The target is a NEAT domain-containing protein from Robinsoniella: MNRIAKKLFAAGLAGSMTLSMGLTAFAAEQQGPFDAKLYKTGTTTLSMGDGALLDAVYTETSGGIQVTVNVDEGFKAYGMSGSLTKVYMDTDGDGVINKDVNVVADRDGNDKTDALIFTYTGPVSDTENLKIKGDFTISVLNFMPMNSIGDLVIENHAK

The starting binder is an antibody Fv: VH: EVQLVESGGVVVQPGGSLRLSCAASGFTFSDYFMSWVRQAPGKGLEWVSLITPEEDTTYYADSVKGRFTISRDNSKNSLYLQMSSLRAEDTALYYCASDGKIMGGRYFPGMTVWGKGTTVTVSS VL: DIQMTQSPSSLSASVGDRVTITCQASQVIYDVLNWYQQKPGKAPKLLIYDIDSLYTGVPSRFSGSGSGTDFTFTISSLQPEDIATYYCQQMHSFPFTFGPGTKVDIK

Predicted structure:
């Protein structure tokens, strides 16, 4: 049973049919910030796109968690100006990357990615960091796309 | 035949100027980043400068910044290095090299095509 | 600037020996490290890019590994034609610095 399911189960039994209120309470509470890392899939080797990741936060929702990864707009790839322009995530944890939704965000409207924002509905461990497969595209100098598959790891457990 | 041919290396006086050229053939020159790399006699490789495929962005080693200018003409498949305020420590064999490209969402890194080099000697 | 070091500066080995060369960066350089071979009097040749990817046409006895700041180049069975100087190069940030080189000779 993941952390979200345990909280809902414990609260719901005590308060009757309060599941919707419990989810609303969790969805309002932000957790983090946590360190965010990007590894080459199935390895402990950091991927180039890791240099763009600052940290991550999440909030619990009725169907999972909403993840926000903060992204460095000043990121450089190969010493050159780089931006994460397309990111697709395995949003339900089944090992298949959801290519329907580009999760990059530009919250201040300056045409540079400053966050990745997505809802994750897959399993969340009580004891292990959150690890989500993704497909990452960096645009170098605003015209040269570079693509890689990687593991996003949110270090949400103190060790 | 994929080829890079450098020319223009000569003996020059300190403080002098020189323009190196590099002619490319056998590949799509405009798809590549291009670099100059030099090697002083008996020494290792030193990256000098890079220019982007679209001719508009340049990068330099600190040792040459402000004195050297890299340029390219994609219509002529040619790379250039304008050198000025030359010093004795600029004496080297200068290589022209292709320095990776991005194609179809993939990066193909590394200096895959090299010329044979052209020798610049700065001495009085 | 990212400083690159290599060890050893030179070595001699017999044909068939396993040869290992190390390269160390002064800071983390994700997956942008290349290895080049330069034979006497010749231009360098790319052998390995992105730490461990073998360039087209390069014999399988050459390999690379490592992460972070510590990288290794290996010749699994040294051949007479492998007499050369080997350079690592980082492409993480400008300037794209090379290591000082490792000279490999046959005993």
């Amino acid at each position: 049973m993941n952390r979200i399911a345990k909280k809902l189960f414990a609260a719901g039994l005590a308060g009757s049919m309060t599941l919707s209120m419990g989810l609303t309470a969790f969805a309002a509470e932000q957790q983090g910030p946590f360190d965010a890392k990007l590894y080459k899939t199935g390895t402990t080797t950091l991927s180039m796109g890791d240099g763009a990741l600052l940290d991550a936060v999440y909030t619990e929702t009725s169907g999972g968690i909403q993840v926000t990864v903060n992204v460095d707009e000043g990121f450089k790839a190969y010493g050159m100006s780089g931006s994460l322009t397309k990111v697709y995530m395995d949003t339900d944890g089944d090992g298949v990357i959801n290519k329907d939704v580009n999760v990059v965000a530009d919250r201040d409207g300056n045409d540079k990615t400053d966050a990745l924002i997505f809802t994750y509905t897959g399993p969340v461990s009580d004891t292990e960091n959150l690890k989500i497969k993704g497909d990452f595209t960096i645009s170098v100098l605003n015209f040269m796309p570079m693509n890689s598959i990687g593991d996003l790891v949110i270090e949400n457990h103190a060790k | 035949e994929v080829q890079l041919v450098e020319s223009g290396g000569v003996v020059v006086q300190p403080g002098g100027s020189l323009r190196l050229s590099c002619a490319a053939s056998g590949f799509t020159f405009s798809d590549y980043f291009m670099s100059w790399v030099r090697q002083a006699p008996g020494k290792g490789l030193e990256w000098v400068s890079l220019i982007t495929p679209e001719e508009d962005t340049t990068y330099y080693a600190d040792s040459v910044k402000g004195r050297f200018t890299i340029s390219r003409d994609n219509s002529k498949n040619s790379l250039y290095l304008q050198m000025s305020s030359l010093r004795a420590e600029d004496t080297a064999l200068y290589y022209c090299a292709s320095d990776g490209k991005i194609m179809g969402g993939r990066y193909f890194p590394g200096m895959t095509v090299w010329g044979k080099g052209t020798t610049v000697t700065v001495s009085s | 600037d990212i400083q690159m070091t290599q060890s050893p500066s030179s070595l001699s080995a017999s044909v068939g020996d396993r040869v290992t060369i190390t390269c160390q960066a002064s800071q983390v350089i994700y997956d942008v490290l290349n290895w080049y071979q330069q034979k006497p009097g010749k231009a360098p040749k790319l052998l390995i890019y992105d730490i461990d990817s073998l360039y087209t046409g390069v014999p399988s006895r050459f390999s690379g590994s490592g992460s972070g700041t510590d990288f290794t180049f290996t010749i699994s069975s040294l051949q007479p034609e492998d007499i050369a100087t080997y350079y690592c190069q980082q492409m993480h940030s400008f300037p794209f610095t090379f290591g000082p080189g490792t000279k490999v000779d046959i005993k």

The site spans helical Met48, Asp50 and Gly51, strand residues Lys40 and Phe143 through Asn147, and loop residues Thr45 through Ser47, Tyr78 through Met80, and Leu141. Target residues carry no prefix, while H: and L: mark the binder's heavy and light chains, each numbered sequentially. All structures and binding changes here are computed predictions, not observations. Each step mutates the best design so far and is compared with it.

Problem 1. Do H:Phe33Leu and L:His92Tyr compromise predicted recognition of the target?

Solution. No, predicted recognition improves, and both carry forward. In CDR-L3, L:Tyr92 keeps the histidine's backbone hydrogen bond to Gly79 and adds packing against Met48, which L:Val32 now also meets. In CDR-H1, the smaller H:Leu33 keeps Met80 but loses Met144. Better burial of Met48 may explain the gain, though neither mutation is tested alone.

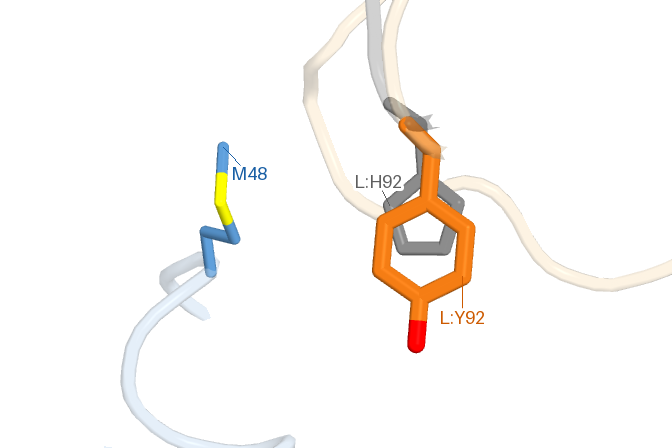
L:His92Tyr beside Met48, with the old side chain gray, the new one orange and target residues blue. Throughout, dashed lines are the polar contacts of just the one model drawn; a bond that most other predictions lack is treated as absent in the text.

Problem 2. Do H:Gly105Thr and L:Val32Trp give better predicted affinity than the best design so far?

Solution. No, much poorer predicted affinity. H:Gly105 in CDR-H3 only grazes Pro145 and Met146, while L:Val32 in CDR-L1 rests against Met48 and Tyr78. The variant cannot be placed reliably. Tryptophan may overfill the valine's space, or threonine may restrict a loop that needs glycine's flexibility.

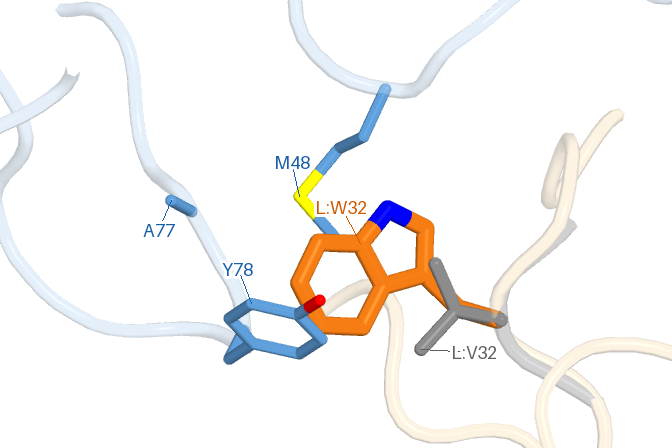
L:Val32Trp laid onto the earlier design's pose, with Met48, Ala77 and Tyr78.

Problem 3. Are L:Asp31His and L:Met91Leu predicted to gain affinity?

Solution. No, they sharply reduce predicted affinity and leave the binding arrangement uncertain. L:Asp31 in CDR-L1 forms a salt bridge with Lys40, which histidine cannot reproduce. L:Met91 in CDR-L3 just brushes Tyr78 and Gly79, but a branched replacement could disturb its loop. Either change could be responsible.

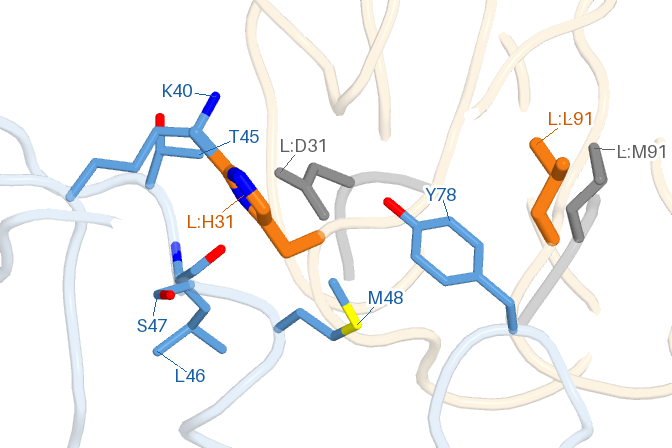
L:Asp31His and L:Met91Leu, with Lys40, Met48 and Tyr78.

Problem 4. Is the target predicted to be bound less tightly after L:Tyr30Asn?

Solution. Yes, far less tightly in the model, with no dependable placement. L:Tyr30 in CDR-L1 lies across Leu46, Ser47, Met48, Asp50 and Gly51 and hydrogen-bonds to Asp50. Asparagine can form hydrogen bonds too, but probably lacks the reach and broad surface needed here.

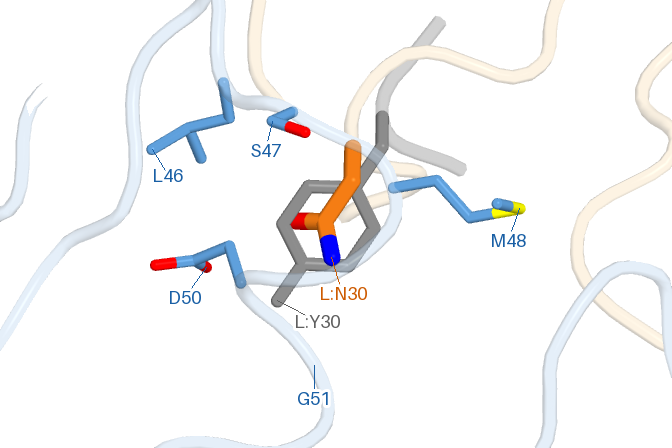
L:Tyr30Asn, with Leu46, Ser47, Met48, Asp50 and Gly51.

Problem 5. Do H:Ile102Leu and H:Tyr107Met compromise modelled recognition?

Solution. No, modelled recognition is essentially unaffected, and neither is kept. In CDR-H3, H:Met107 preserves the tyrosine's packing on Tyr78 and Met146, whereas H:Leu102 gives up Phe143 and Met144 and merely skims Pro145. New polar contacts may compensate: L:Asp31 bonds to the Met48 backbone, while L:Asp50 hydrogen-bonds and L:Asp52 forms a salt bridge to Lys40.

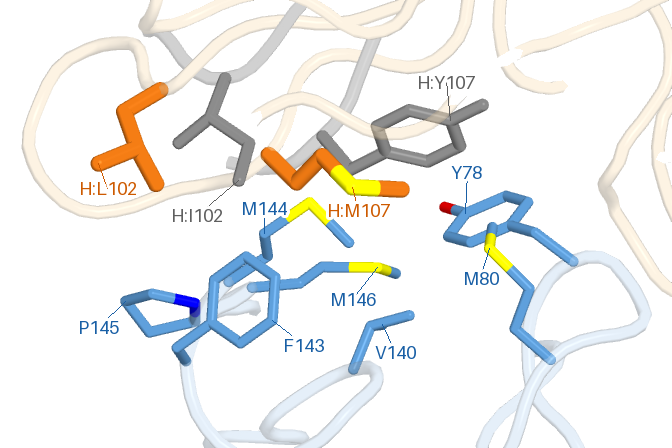
H:Ile102Leu and H:Tyr107Met, with Tyr78 and Phe143 through Met146.

Problem 6. Do H:Tyr107Met and L:Tyr92Gly give better expected affinity?

Solution. No, poorer expected affinity, and the complex is poorly defined. Glycine removes the ring that covers Met48 and may loosen the backbone bonded to Gly79. Because H:Met107 is tolerated in step 5, suspicion falls on L:Gly92, although that earlier pairing could mask a cost.

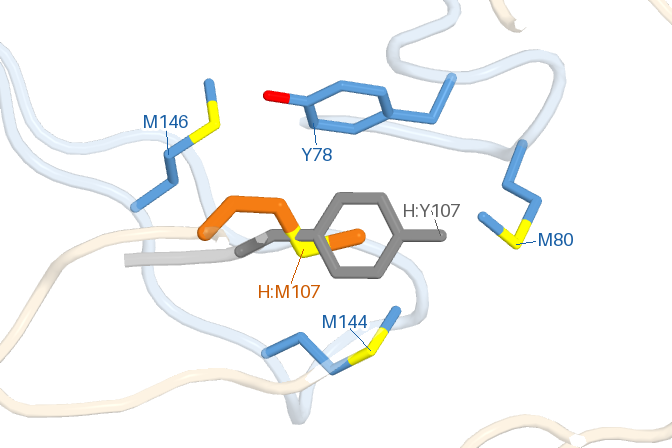
H:Tyr107Met, with Tyr78, Met80, Met144 and Met146.

Problem 7. Are H:Leu33Ile and H:Pro53Asn computed to gain affinity?

Solution. No, they reduce computed affinity, and no trustworthy structure emerges. H:Leu33 sits against Met80, and H:Pro53 in CDR-H2 lightly touches Phe143. Isoleucine branches closer to the backbone and may fit less well, while losing proline may relax the loop.

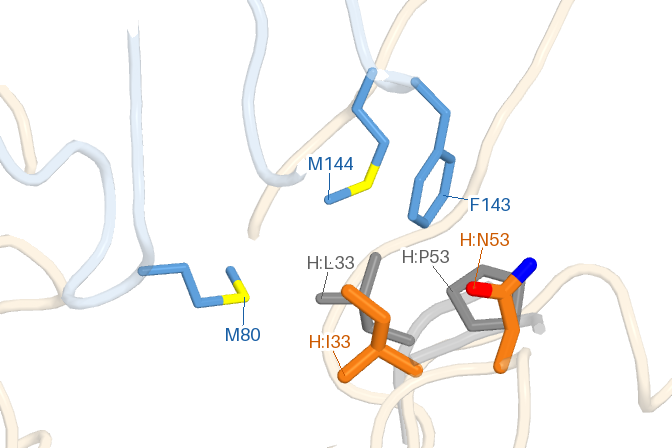
H:Leu33Ile and H:Pro53Asn, with Met80, Phe143 and Met144.

Problem 8. Is the target expected to be bound less tightly after H:Thr52Ile?

Solution. No, it is expected to be bound more tightly, and the mutation carries forward. In CDR-H2, threonine hardly reaches Met80 and Leu141, but isoleucine packs against Leu141 and Phe143. Replacing a hydroxyl with more hydrocarbon plausibly suits this nonpolar patch. Elsewhere, H:Tyr107 gains a backbone hydrogen bond with Pro145, and L:Asp31 trades its Lys40 salt bridge for contact with Ser47 and a hydrogen bond to the Met48 backbone.

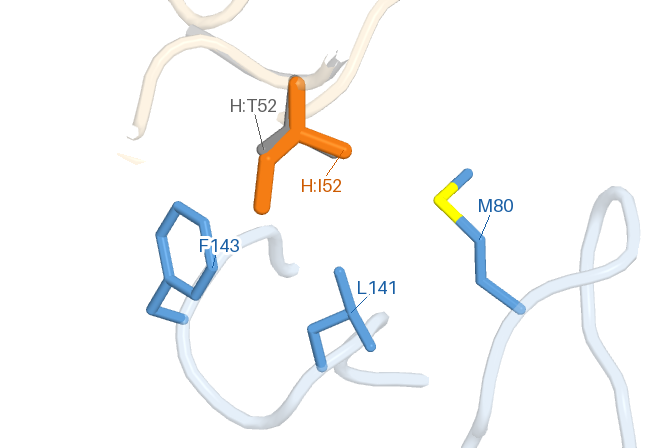
H:Thr52Ile, with Met80, Leu141 and Phe143.

Problem 9. Do H:Ile52Thr and L:Tyr92His compromise predicted recognition?

Solution. Yes, predicted recognition is compromised. Both restore starting residues. H:Thr52 loses Phe143 and scarcely meets Leu141, while L:His92 retains the Gly79 backbone bond but leaves Met48. Step 8 supports a cost at H:52, and the share due to L:92 remains unknown.

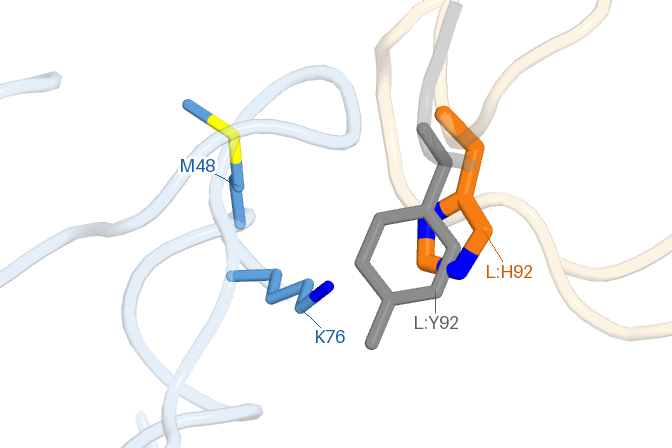
L:Tyr92His, with Met48 and Lys76.

Problem 10. Does L:Phe96Leu give better modelled affinity than the best design so far?

Solution. No, poorer modelled affinity. L:Phe96 in CDR-L3 packs against Tyr78, but leucine makes no lasting contact with the target. L:Met91 moves against Tyr78, apparently without making up the loss. Leucine seems too short to engage the target from here.

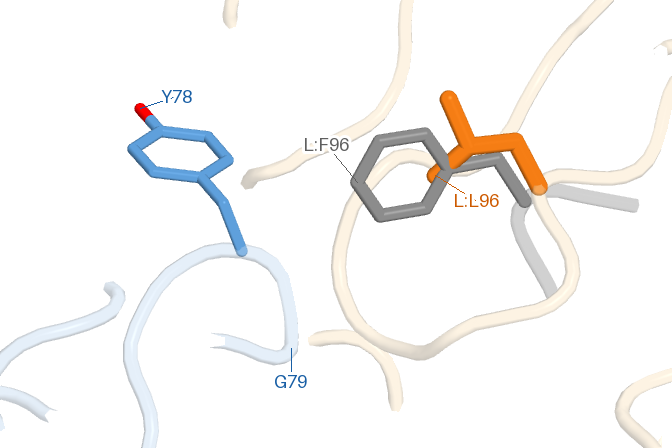
L:Phe96Leu, with Tyr78 and Gly79.

Problem 11. Are H:Glu54Gly and L:Met91Gly expected to gain affinity?

Solution. No, they greatly reduce expected affinity, and the binder's position becomes unclear. H:Glu54 in CDR-H2 leans on Phe143, and L:Met91 lies near Tyr78. Glycine removes both side chains and may make both loops floppier, but the effects cannot be separated.

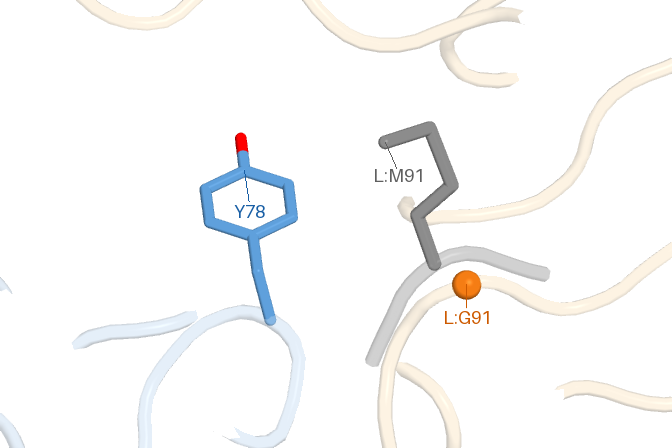
L:Met91Gly beside Tyr78.

Problem 12. Is the target predicted to be bound less tightly after L:Tyr30Asn and L:Phe96Glu?

Solution. Yes, much less tightly by prediction, with no convincing arrangement. The ring spanning Leu46 to Gly51 and the ring against Tyr78 both disappear. L:Tyr30Asn alone is very damaging in step 4, so this says little about glutamate at L:96.

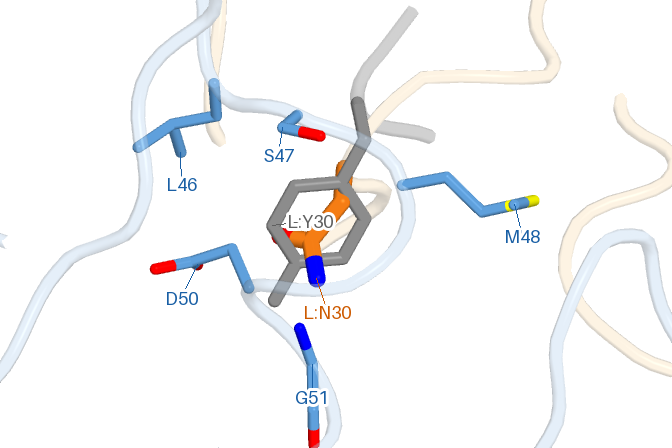
L:Tyr30Asn, with Leu46 through Met48, Asp50 and Gly51.

Problem 13. Do H:Pro109Phe and L:Phe96Arg compromise computed recognition?

Solution. No, computed recognition improves, and both carry forward. In CDR-H3, proline meets only Tyr78, whereas H:Phe109 also reaches Met80, Met144 and Met146. Flexible methionines often mould well around aromatic rings. L:Arg96 exchanges packing on Tyr78 for a hydrogen bond to its backbone, a contact leucine cannot offer. H:Ile102 releases Met144 and H:Tyr107 releases Tyr78, so the new ring may take over their roles. The credit belongs to the pair.

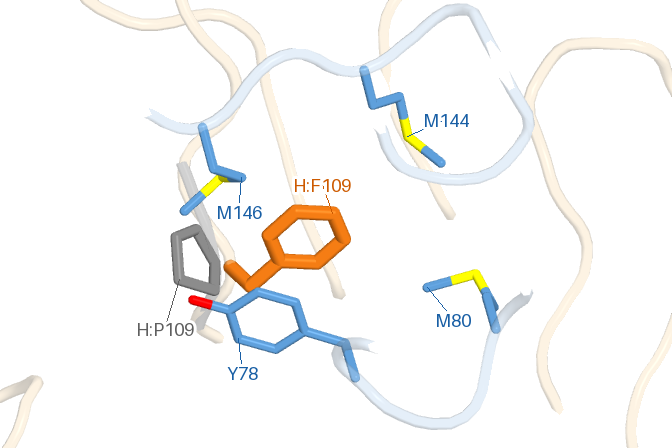
H:Pro109Phe, with Tyr78, Met80, Met144 and Met146.

Problem 14. Do L:Asp31Gln and L:Tyr92Phe give better predicted affinity?

Solution. No, far poorer predicted affinity, and the structure is unreliable. L:Asp31 touches Lys40 and bonds to the Met48 backbone, and glutamine is longer and uncharged. Phenylalanine removes only the hydroxyl of L:Tyr92, whose contacts with Met48 and Gly79 do not obviously need it. Together with step 3, this points toward L:31 without proving it.

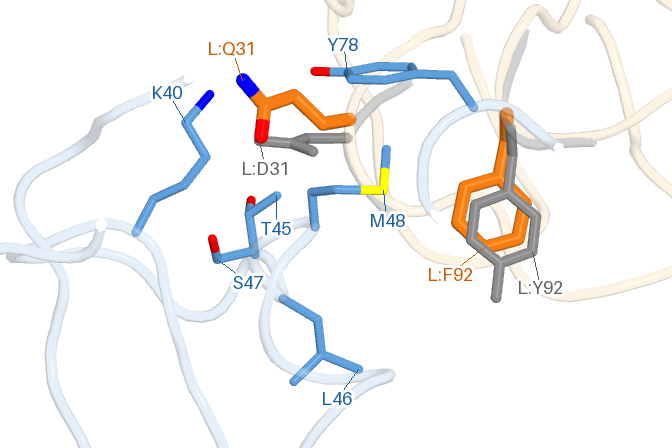
L:Asp31Gln and L:Tyr92Phe, with Lys40, Met48 and Tyr78.

Problem 15. Are H:Tyr107Arg and H:Phe109Asn modelled to gain affinity?

Solution. No, they reduce modelled affinity. H:Tyr107 loses Met144 and its backbone bond with Pro145, and H:Phe109 loses Tyr78 and the neighbouring methionines. Neither polar replacement holds a stable contact, which fits a nonpolar patch. H:Ile102 returns to Met144, but the bond from L:Asp31 to Met48 and a salt bridge from L:Asp52 to Lys40 vanish.

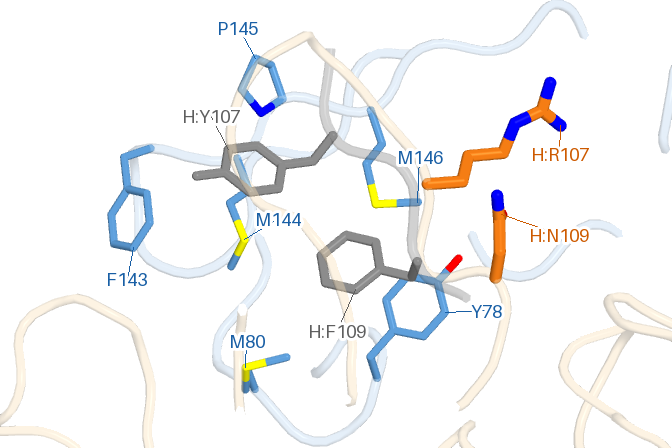
H:Tyr107Arg and H:Phe109Asn, with Tyr78, Met80 and Met144 through Met146.

The best design overall comes from step 13: VH: EVQLVESGGVVVQPGGSLRLSCAASGFTFSDYLMSWVRQAPGKGLEWVSLIIPEEDTTYYADSVKGRFTISRDNSKNSLYLQMSSLRAEDTALYYCASDGKIMGGRYFFGMTVWGKGTTVTVSS VL: DIQMTQSPSSLSASVGDRVTITCQASQVIYDVLNWYQQKPGKAPKLLIYDIDSLYTGVPSRFSGSGSGTDFTFTISSLQPEDIATYYCQQMYSFPRTFGPGTKVDIK

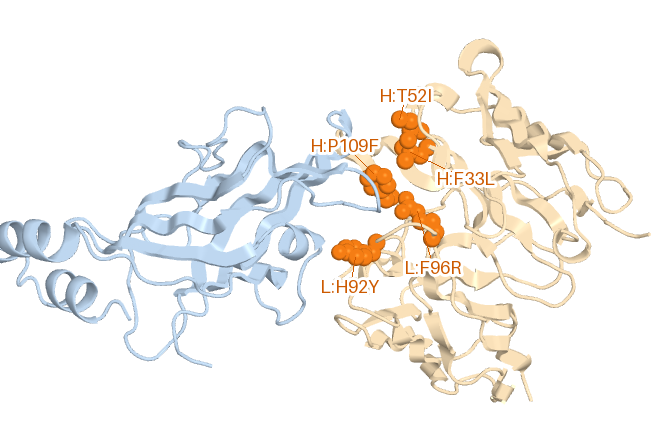
The whole final complex, with the target pale blue, the binder pale orange and side chains that differ from the start as orange spheres.

It carries H:Phe33Leu, H:Thr52Ile, H:Pro109Phe, L:His92Tyr and L:Phe96Arg. Its predicted binding is far better than the starting binder's, with moderate confidence in the interface.

The predictions favor nonpolar cover for Tyr78, Met80, Leu141, Phe143, Met144 and Met146. Isoleucine at H:52 has the most direct support, accompanied by phenylalanine at H:109, leucine at H:33 and a large uncharged side chain at H:107. H:Tyr59 and L:Phe94 also cover Met80, though neither is varied. Around Met48, the predictions strongly favor tyrosine over asparagine at L:30, alongside a compact L:Val32 and tyrosine at L:92.

Polar groups in the favored design have specific partners: L:Asp31, L:Arg96 and H:Arg106 bond to the backbones of Met48, Tyr78 and Asn147, respectively, and L:Asp52 pairs with Lys40. The predictions discourage shrinking L:30, placing leucine at L:96, or making H:107 and H:109 both polar. On evidence from paired mutations only, they also caution against replacing L:Asp31 or L:Met91, enlarging L:Val32, or substituting glycine for side chains that touch the target.